# Side-chain preferences of a nanobody modelled against DprA

The target is the DNA processing protein DprA from Alphaproteobacteria, possibly a single domain of it.

Target sequence: MLSIDAAAANDRGPRINYAGDLNILGRPAIAVIGARDASEDGKHRSYQLGKQLASRGITVVSGLAAGIDRNALEGAIQAGGKVAAVIGTPIDTAYPAANKRLQELIAANHLLVSQFPNGSRVFPSNFPARNRTMAALTDASVIIEASESSGTLHQAAECKRLGRWLVIAKNMLDNHRAEWPKKFLSYEKCHVLVNTDKLLEAVYGI

Starting nanobody: QVQLQESGGGLVQPGGSLRLSCAASGTFSPNSYLGWYRQAPGKERELVASISSSYITVYAESVEGRFTISRDNVKNTLYLQMNSLKPEDTAMYYCRDQRSESWGQGTQVTVSS

Modelled complex:
Amino acid sequence: MLSIDAAAANDRGPRINYAGDLNILGRPAIAVIGARDASEDGKHRSYQLGKQLASRGITVVSGLAAGIDRNALEGAIQAGGKVAAVIGTPIDTAYPAANKRLQELIAANHLLVSQFPNGSRVFPSNFPARNRTMAALTDASVIIEASESSGTLHQAAECKRLGRWLVIAKNMLDNHRAEWPKKFLSYEKCHVLVNTDKLLEAVYGI
Amino acid sequence: QVQLQESGGGLVQPGGSLRLSCAASGTFSPNSYLGWYRQAPGKERELVASISSSYITVYAESVEGRFTISRDNVKNTLYLQMNSLKPEDTAMYYCRDQRSESWGQGTQVTVSS
Repeated sequence: MLSIDAAAANDRGPRINYAGDLNILGRPAIAVIGARDASEDGKHRSYQLGKQLASRGITVVSGLAAGIDRNALEGAIQAGGKVAAVIGTPIDTAYPAANKRLQELIAANHLLVSQFPNGSRVFPSNFPARNRTMAALTDASVIIEASESSGTLHQAAECKRLGRWLVIAKNMLDNHRAEWPKKFLSYEKCHVLVNTDKLLEAVYGI
Repeated sequence: QVQLQESGGGLVQPGGSLRLSCAASGTFSPNSYLGWYRQAPGKERELVASISSSYITVYAESVEGRFTISRDNVKNTLYLQMNSLKPEDTAMYYCRDQRSESWGQGTQVTVSS
């Protein structure tokens, strides 16, 4: 008979609430995330990657934060693809408020998910937890731009812990001001983003 | 190339319970999302419940509070506990390993008075 302590420690996870089309969850999915205050170049790259992934039939996932997250979702939607947003608030609460309309569109026509029950209070700790859940729900997470203090690094660490693909934008490796990528380069499922074709080859084997 | 075999379906009265099992021929794909889907005659196959390798779960609204998905990674078996069954739950139920894109052959659940 197996130990109850070992089984209990490894067989619990959050239950997800949702709005929209739950069948989206069963499709190949890649998260595209990064800084809320991203550069214009970063926003553009995020938008284009969202479009490219969507045109290849990949569900684009993000946290519906400002900056990288929002631009990835907008790009995928513009390309006629499907998206999912994994948020740190209850389903009926928008944060940031500026993304409320996009959140409503996603809830109506795509997939909006949250591990936080309706009526619950929003805590700062929700957002690292949401990032870990996003890693668990996707095949890969792409970080377009992130600083040493970025919350997206919780998602990078979770990718490694779970054996999910972690994808780092090439320019993050060329930036001497960002040291965080170095601790992930030895991870066997760490891919440096060159183009979408190479990304999909790495994650899905074409 | 995981082979999946569902069992546990059958005929049950409304309000009754069934427990579906899905056994893998080896191990489930590492880090795979496992799911129960169902398909009623004339309808598209729909996701009923899903569980990740880290035990994150999600349920279709129509089964919320009535169904419970679980997995046993030692036995490589996926379960669906179905309580308070309704005639609308009548369907062929399929197990899926998302990463391998494998499906089982299905097990019929019929809820009828």

Residues are numbered sequentially along each chain, without an antibody numbering scheme. Nothing here rests on measurement: structures and outcomes alike are predictions.

The site combines an extended stretch of target chain from D11 to Y18, a hydrophobic surface including I16, L22, L25 and L137, and loops bearing the charged D139 and R164. In the starting model, the binder's CDR2 pairs backbone to backbone with the extended stretch and rests I56 and V58 on the hydrophobic surface, which framework L47 also touches. CDR1 reaches the target's R164, L25 and L137, while CDR3 meets G26, R27 and D139. Each trial modifies the running best, initially the starting nanobody.

## 1. S50Y and R96Y

With S50Y and R96Y installed, the nanobody is predicted to be a far inferior binder. S50 in CDR2 has no stable contact, whereas R96 in CDR3 hydrogen-bonds to the backbone of target G26. The variant cannot be placed reliably on the target. Crowding by a new ring or loss of that bond could be responsible, and both changes are dropped.

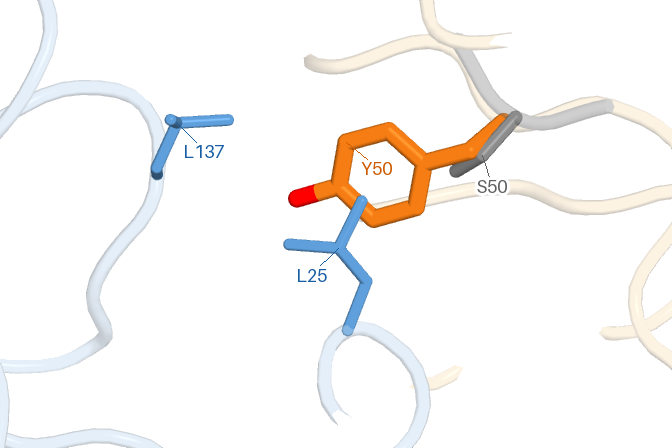
S50Y near target L25 and L137, with the old side chain gray, the new one orange and target residues blue. In every panel, a dashed line is a polar contact in that particular model; the text follows the consensus of the predictions, so the two can differ.

## 2. T57Q

Judged against the running best, the T57Q variant's predicted hold on the target is looser. Both residues at this CDR2 position form backbone hydrogen bonds with target P14 and I16, so the contacts leave the loss unexplained. Threonine, which is retained, may support the extended conformation better through its β-branch.

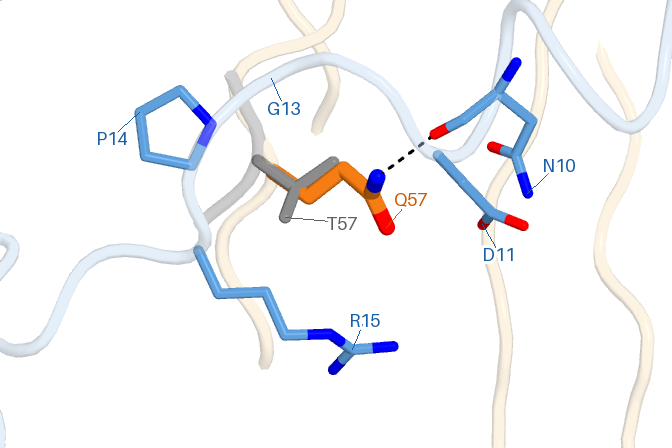
T57Q beside target G13, P14 and R15.

## 3. Y33H

Y33H is expected to improve binding. In CDR1, tyrosine lies against target L25 and L137, while histidine keeps only the L137 contact. Losing a contact does not itself explain a gain, but a smaller side chain may fit this surface more comfortably. The variant becomes the running best.

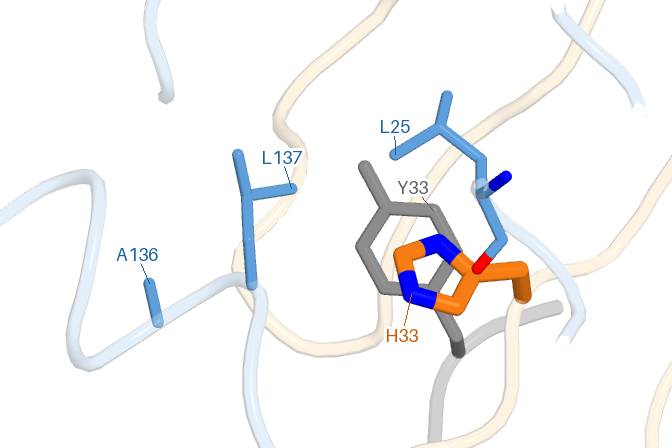
Y33H with target L25, A136 and L137.

## 4. S53G

Carrying S53G, the nanobody is modelled as a much poorer binder. The hydroxyl of this CDR2 serine hydrogen-bonds to target R164, which glycine merely grazes. Loss of the bond, perhaps compounded by a more flexible loop, is the likely cost, and serine stays.

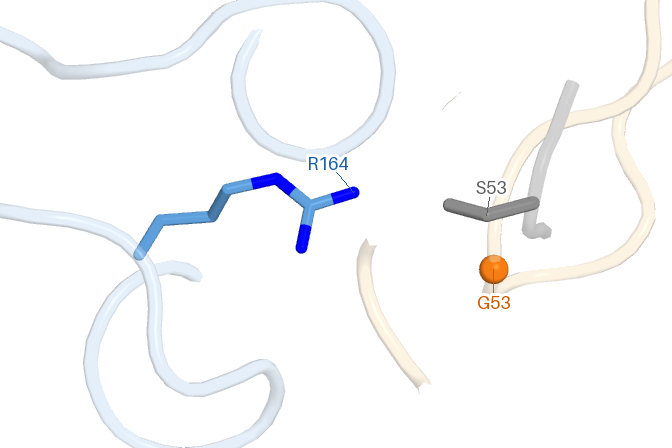
S53G and target R164.

## 5. S54A and Y55G

Relative to the running best, S54A with Y55G gives a looser computed hold. Binder position 54 makes only glancing contacts as either residue, though target R12 replaces R164 among them. Y55 only brushes target N10, R12, G13 and P14 in the running best, whereas G55 forms a backbone hydrogen bond with G13. That bond apparently fails to offset the removal of a hydroxyl and an aromatic side chain from CDR2. The two effects cannot be separated, and neither change is kept.

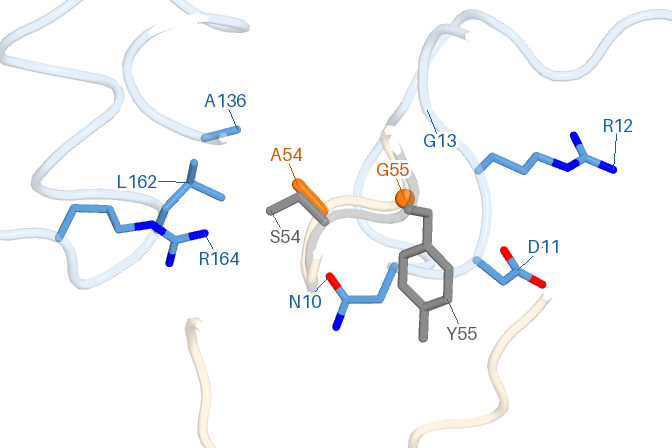
S54A and Y55G among target residues including R12, G13, A136 and R164.

## 6. I56N and V58F

I56N and V58F together are expected to weaken binding greatly. In the running best, I56 nestles against target P14, I16, T133 and L137, and V58 against I16, Y18 and L22. No dependable bound arrangement emerges for the variant, which is discarded. A polar amide on this largely nonpolar surface, an oversized ring, or both could account for the result.

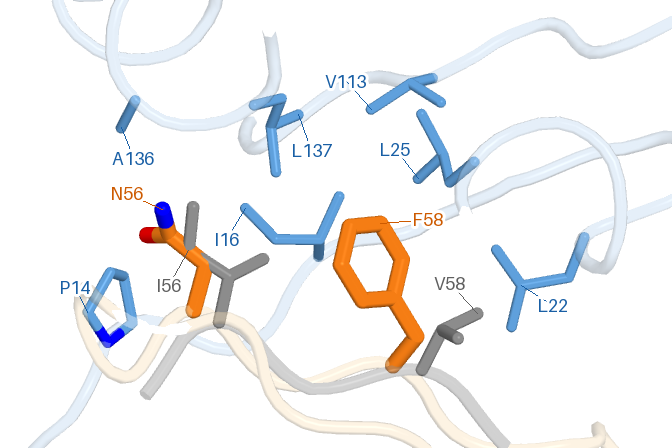
I56N and V58F with target P14, I16, L22, L25 and L137.

## 7. Y55L

With Y55L in place, the design is predicted to be a far inferior binder. Leucine replaces the light contacts of tyrosine with packing against target D11 and R12 and a backbone hydrogen bond to G13. These closer contacts do not explain the decline, although a branched hydrocarbon may be a poor partner for a charged loop. Tyrosine remains.

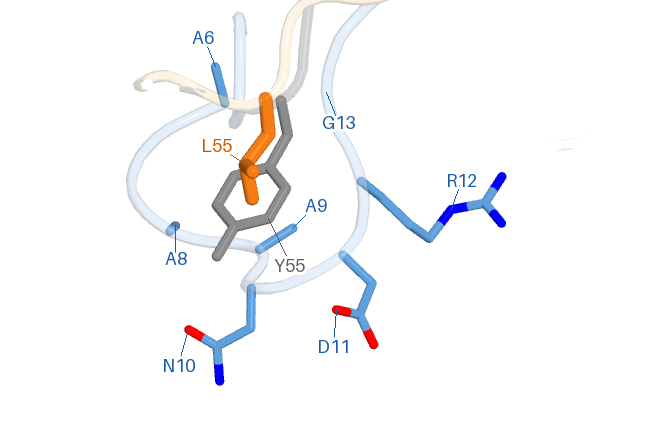
Y55L alongside target N10, D11, R12 and G13.

## 8. Y55A

Compared with the running best, the Y55A variant's modelled grip is looser, and it is set aside. Alanine, like leucine, lies against target D11 and R12 and bonds to the G13 backbone, yet its penalty is smaller. Every replacement tried for Y55 shows this bond and still fares worse, so an added contact is no guarantee of a better design.

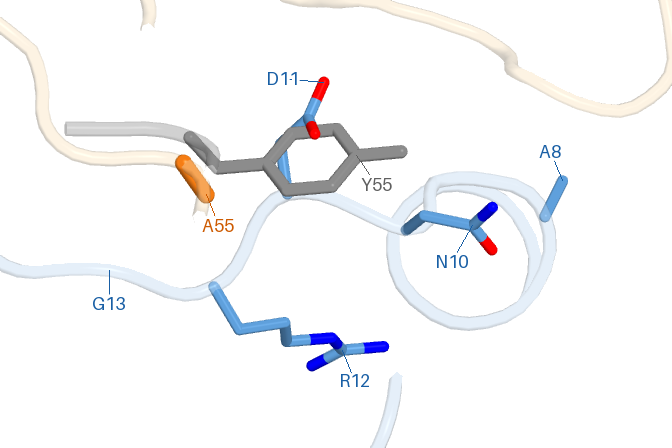
Y55A next to target N10, D11, R12 and G13.

## 9. T57F and R99E

T57F combined with R99E is expected to weaken binding severely. Beforehand, T57 pairs with the backbone of target P14 and I16, and R99 in CDR3 forms a salt bridge with target D139. The variant has no trustworthy placement and is not kept. Glutamate could repel D139, while phenylalanine, like glutamine earlier, removes the β-branch at position 57, but neither effect is isolated.

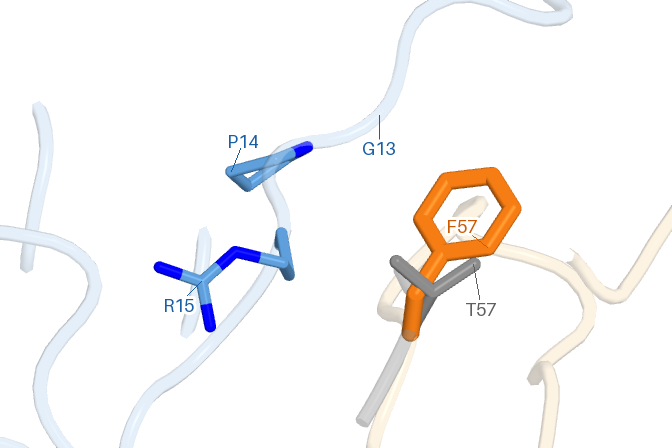
T57F near target G13, P14 and R15, with the variant laid onto the earlier design's pose.

## 10. I56A

With I56A installed, the nanobody is computed to be a much poorer binder. Alanine lacks most of the hydrocarbon that isoleucine presents to target P14, I16, T133 and L137, and the complex can no longer be modelled with confidence. This single change suggests that filling the space matters, since being nonpolar is not enough. Isoleucine is retained.

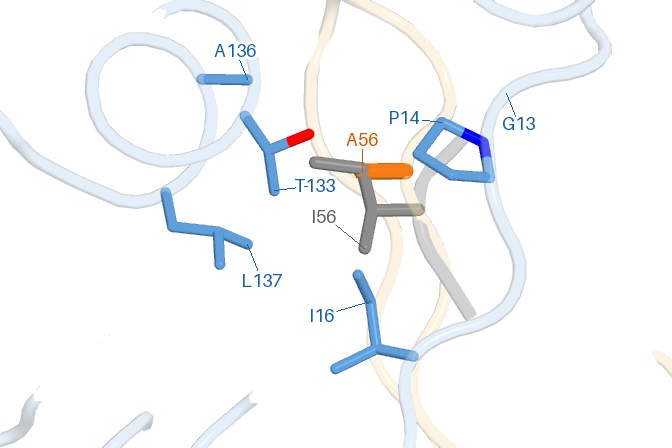
I56A with target P14, I16, T133 and L137.

## 11. S53L and R99S

Judged against the running best, the variant with S53L and R99S has a far looser predicted hold. Leucine cannot reproduce the hydrogen bond from S53 to target R164, nor serine the salt bridge from R99 to target D139. Either loss may contribute, but the variant's position on the target is uncertain. Both changes are rejected.

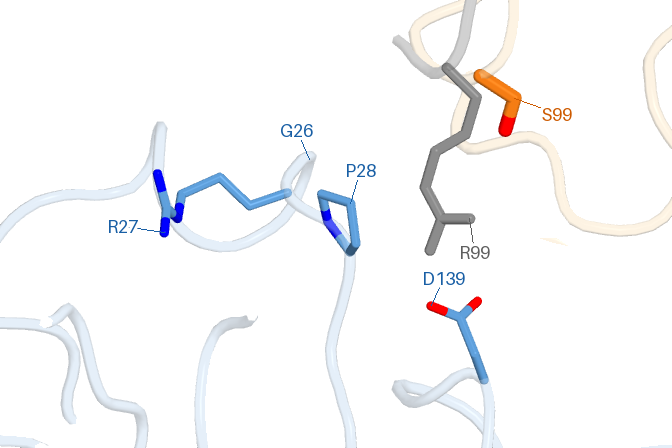
R99S near target G26, R27, P28 and D139, with the variant superposed on the earlier design's pose.

## 12. Q98R

Q98R is expected to strengthen binding. Glutamine at this CDR3 position simply rests on target G26. Arginine lies along G26 and R27, hydrogen-bonds to the backbones of L25 and L137, and forms a salt bridge with D139. Its long chain and guanidinium group seem well matched to backbone carbonyls grouped near an acid. Elsewhere in the binder, R99 gives up its own bridge to D139, and L47 gains contact with target L25. Q98R joins Y33H in the running best.

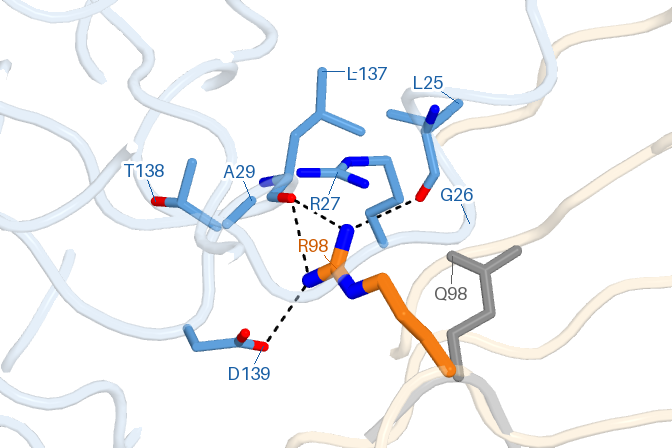
Q98R with target L25, G26, R27, L137 and D139, with the old binder laid onto the new pose.

## 13. R99P

Bearing R99P, the design is predicted to be an inferior binder. R99 now only skims target D139 and V203, and proline makes no lasting contact. The loss may reflect a residual benefit of positive charge near D139, or a backbone constraint imposed beside binder R98. Arginine stays.

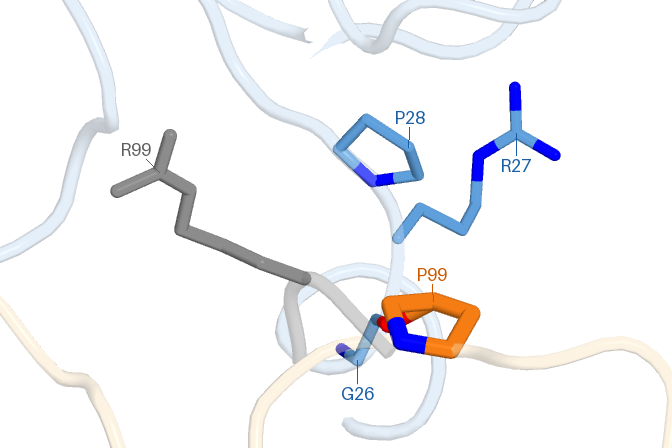
R99P near target G26, R27 and P28, with the old binder superposed on the new pose.

## 14. I56Q

Against the running best, the I56Q variant's computed hold is far looser. Glutamine still touches target I16 and T133 and adds a hydrogen bond to T133, but loses the packing of isoleucine against P14 and L137. Consistent with the asparagine and alanine variants, this position appears to need hydrophobic bulk, and the change is dropped.

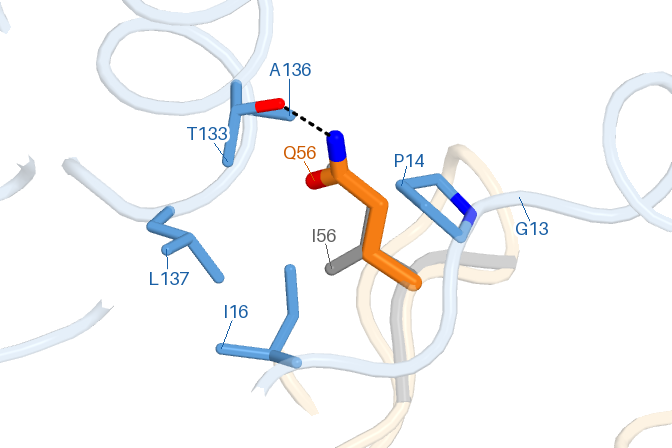
I56Q among target P14, I16, T133 and L137.

## 15. N31Q and H33L

N31Q and H33L together are expected to improve binding. N31 lies against target R164 and hydrogen-bonds to it; the longer glutamine keeps the packing but bonds instead to the backbone of G163. H33, which by now rests on target L25, gives way to a leucine with the same partner, while binder V58 loses a contact with L25. Better reach at position 31 or a better hydrophobic match at 33 could explain the gain, and neither can be credited alone. Both enter the running best.

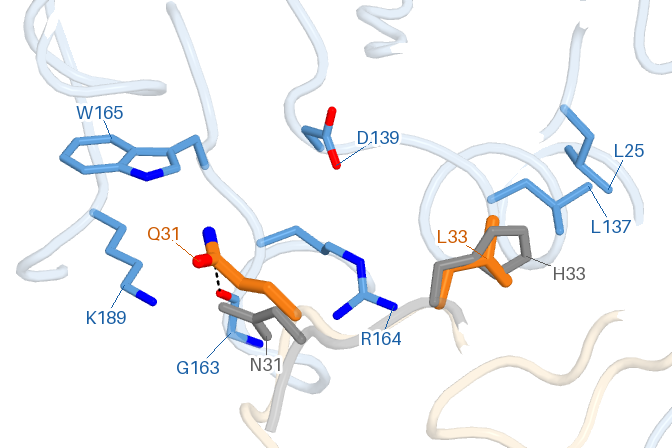
N31Q and H33L with target L25, L137, G163 and R164.

## 16. R98I

With R98I installed, the nanobody is modelled as an inferior binder. Isoleucine keeps only the contact with target G26, forfeiting R27, the bonds to L25 and L137, and the bridge to D139. The wider interface also shifts. Binder P30 and S53 lose hydrogen bonds to target R164 as Q31 gains one, R96 bonds to target G26, and Y55 trades target R12 for N10. The result supports a role for arginine's polar head group, and R98 is retained.

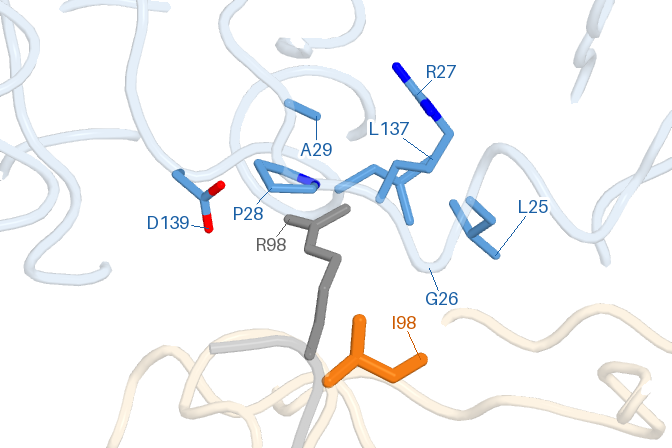
R98I beside target L25, G26, R27, L137 and D139.

## The resulting design and what the target favors

The best design overall comes from trial 15. It carries N31Q, H33L and Q98R, and is predicted to bind far better than the starting nanobody, with a confidently modelled interface.

Final sequence: QVQLQESGGGLVQPGGSLRLSCAASGTFSPQSLLGWYRQAPGKERELVASISSSYITVYAESVEGRFTISRDNVKNTLYLQMNSLKPEDTAMYYCRDRRSESWGQGTQVTVSS

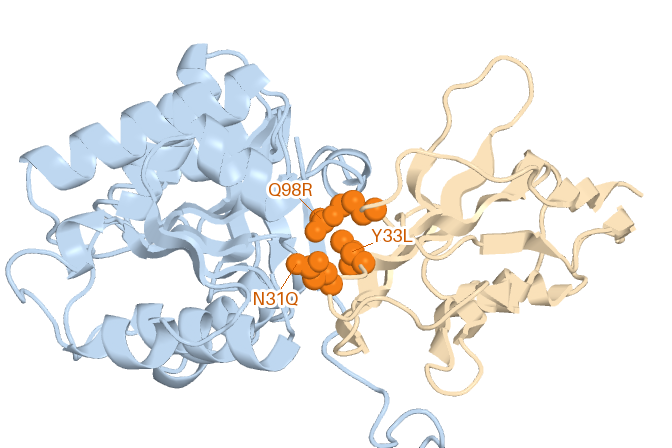
The whole final complex, with the target pale blue, the binder pale orange and side chains that differ from the start as orange spheres.

The predictions favor preserving the binder's CDR2: isoleucine at 56 to cover target P14, I16 and T133, threonine at 57 where the backbones pair, serine at 53 to hydrogen-bond with target R164, and tyrosine at 55. Binder V58 and L47 extend the hydrophobic contact, and Y59 and E64 engage target R15, although none of these four is tested alone.

The predicted gains lie in the other loops. CDR3 benefits from arginine at 98, which reaches target D139 and nearby backbone carbonyls, and does best with R99 kept beside it. In CDR1, the favored pair is glutamine at 31, bonding to target G163, and leucine at 33, a side chain smaller than tyrosine, against target L25.

The models disfavor a small or polar residue at 56, glycine at 53, glutamine at 57, aliphatic replacements at 55 or 98, and proline at 99. Variants with new aromatic rings at 50, 57, 58 or 96, or an acid at 99, also fare badly, though that evidence comes only from paired changes.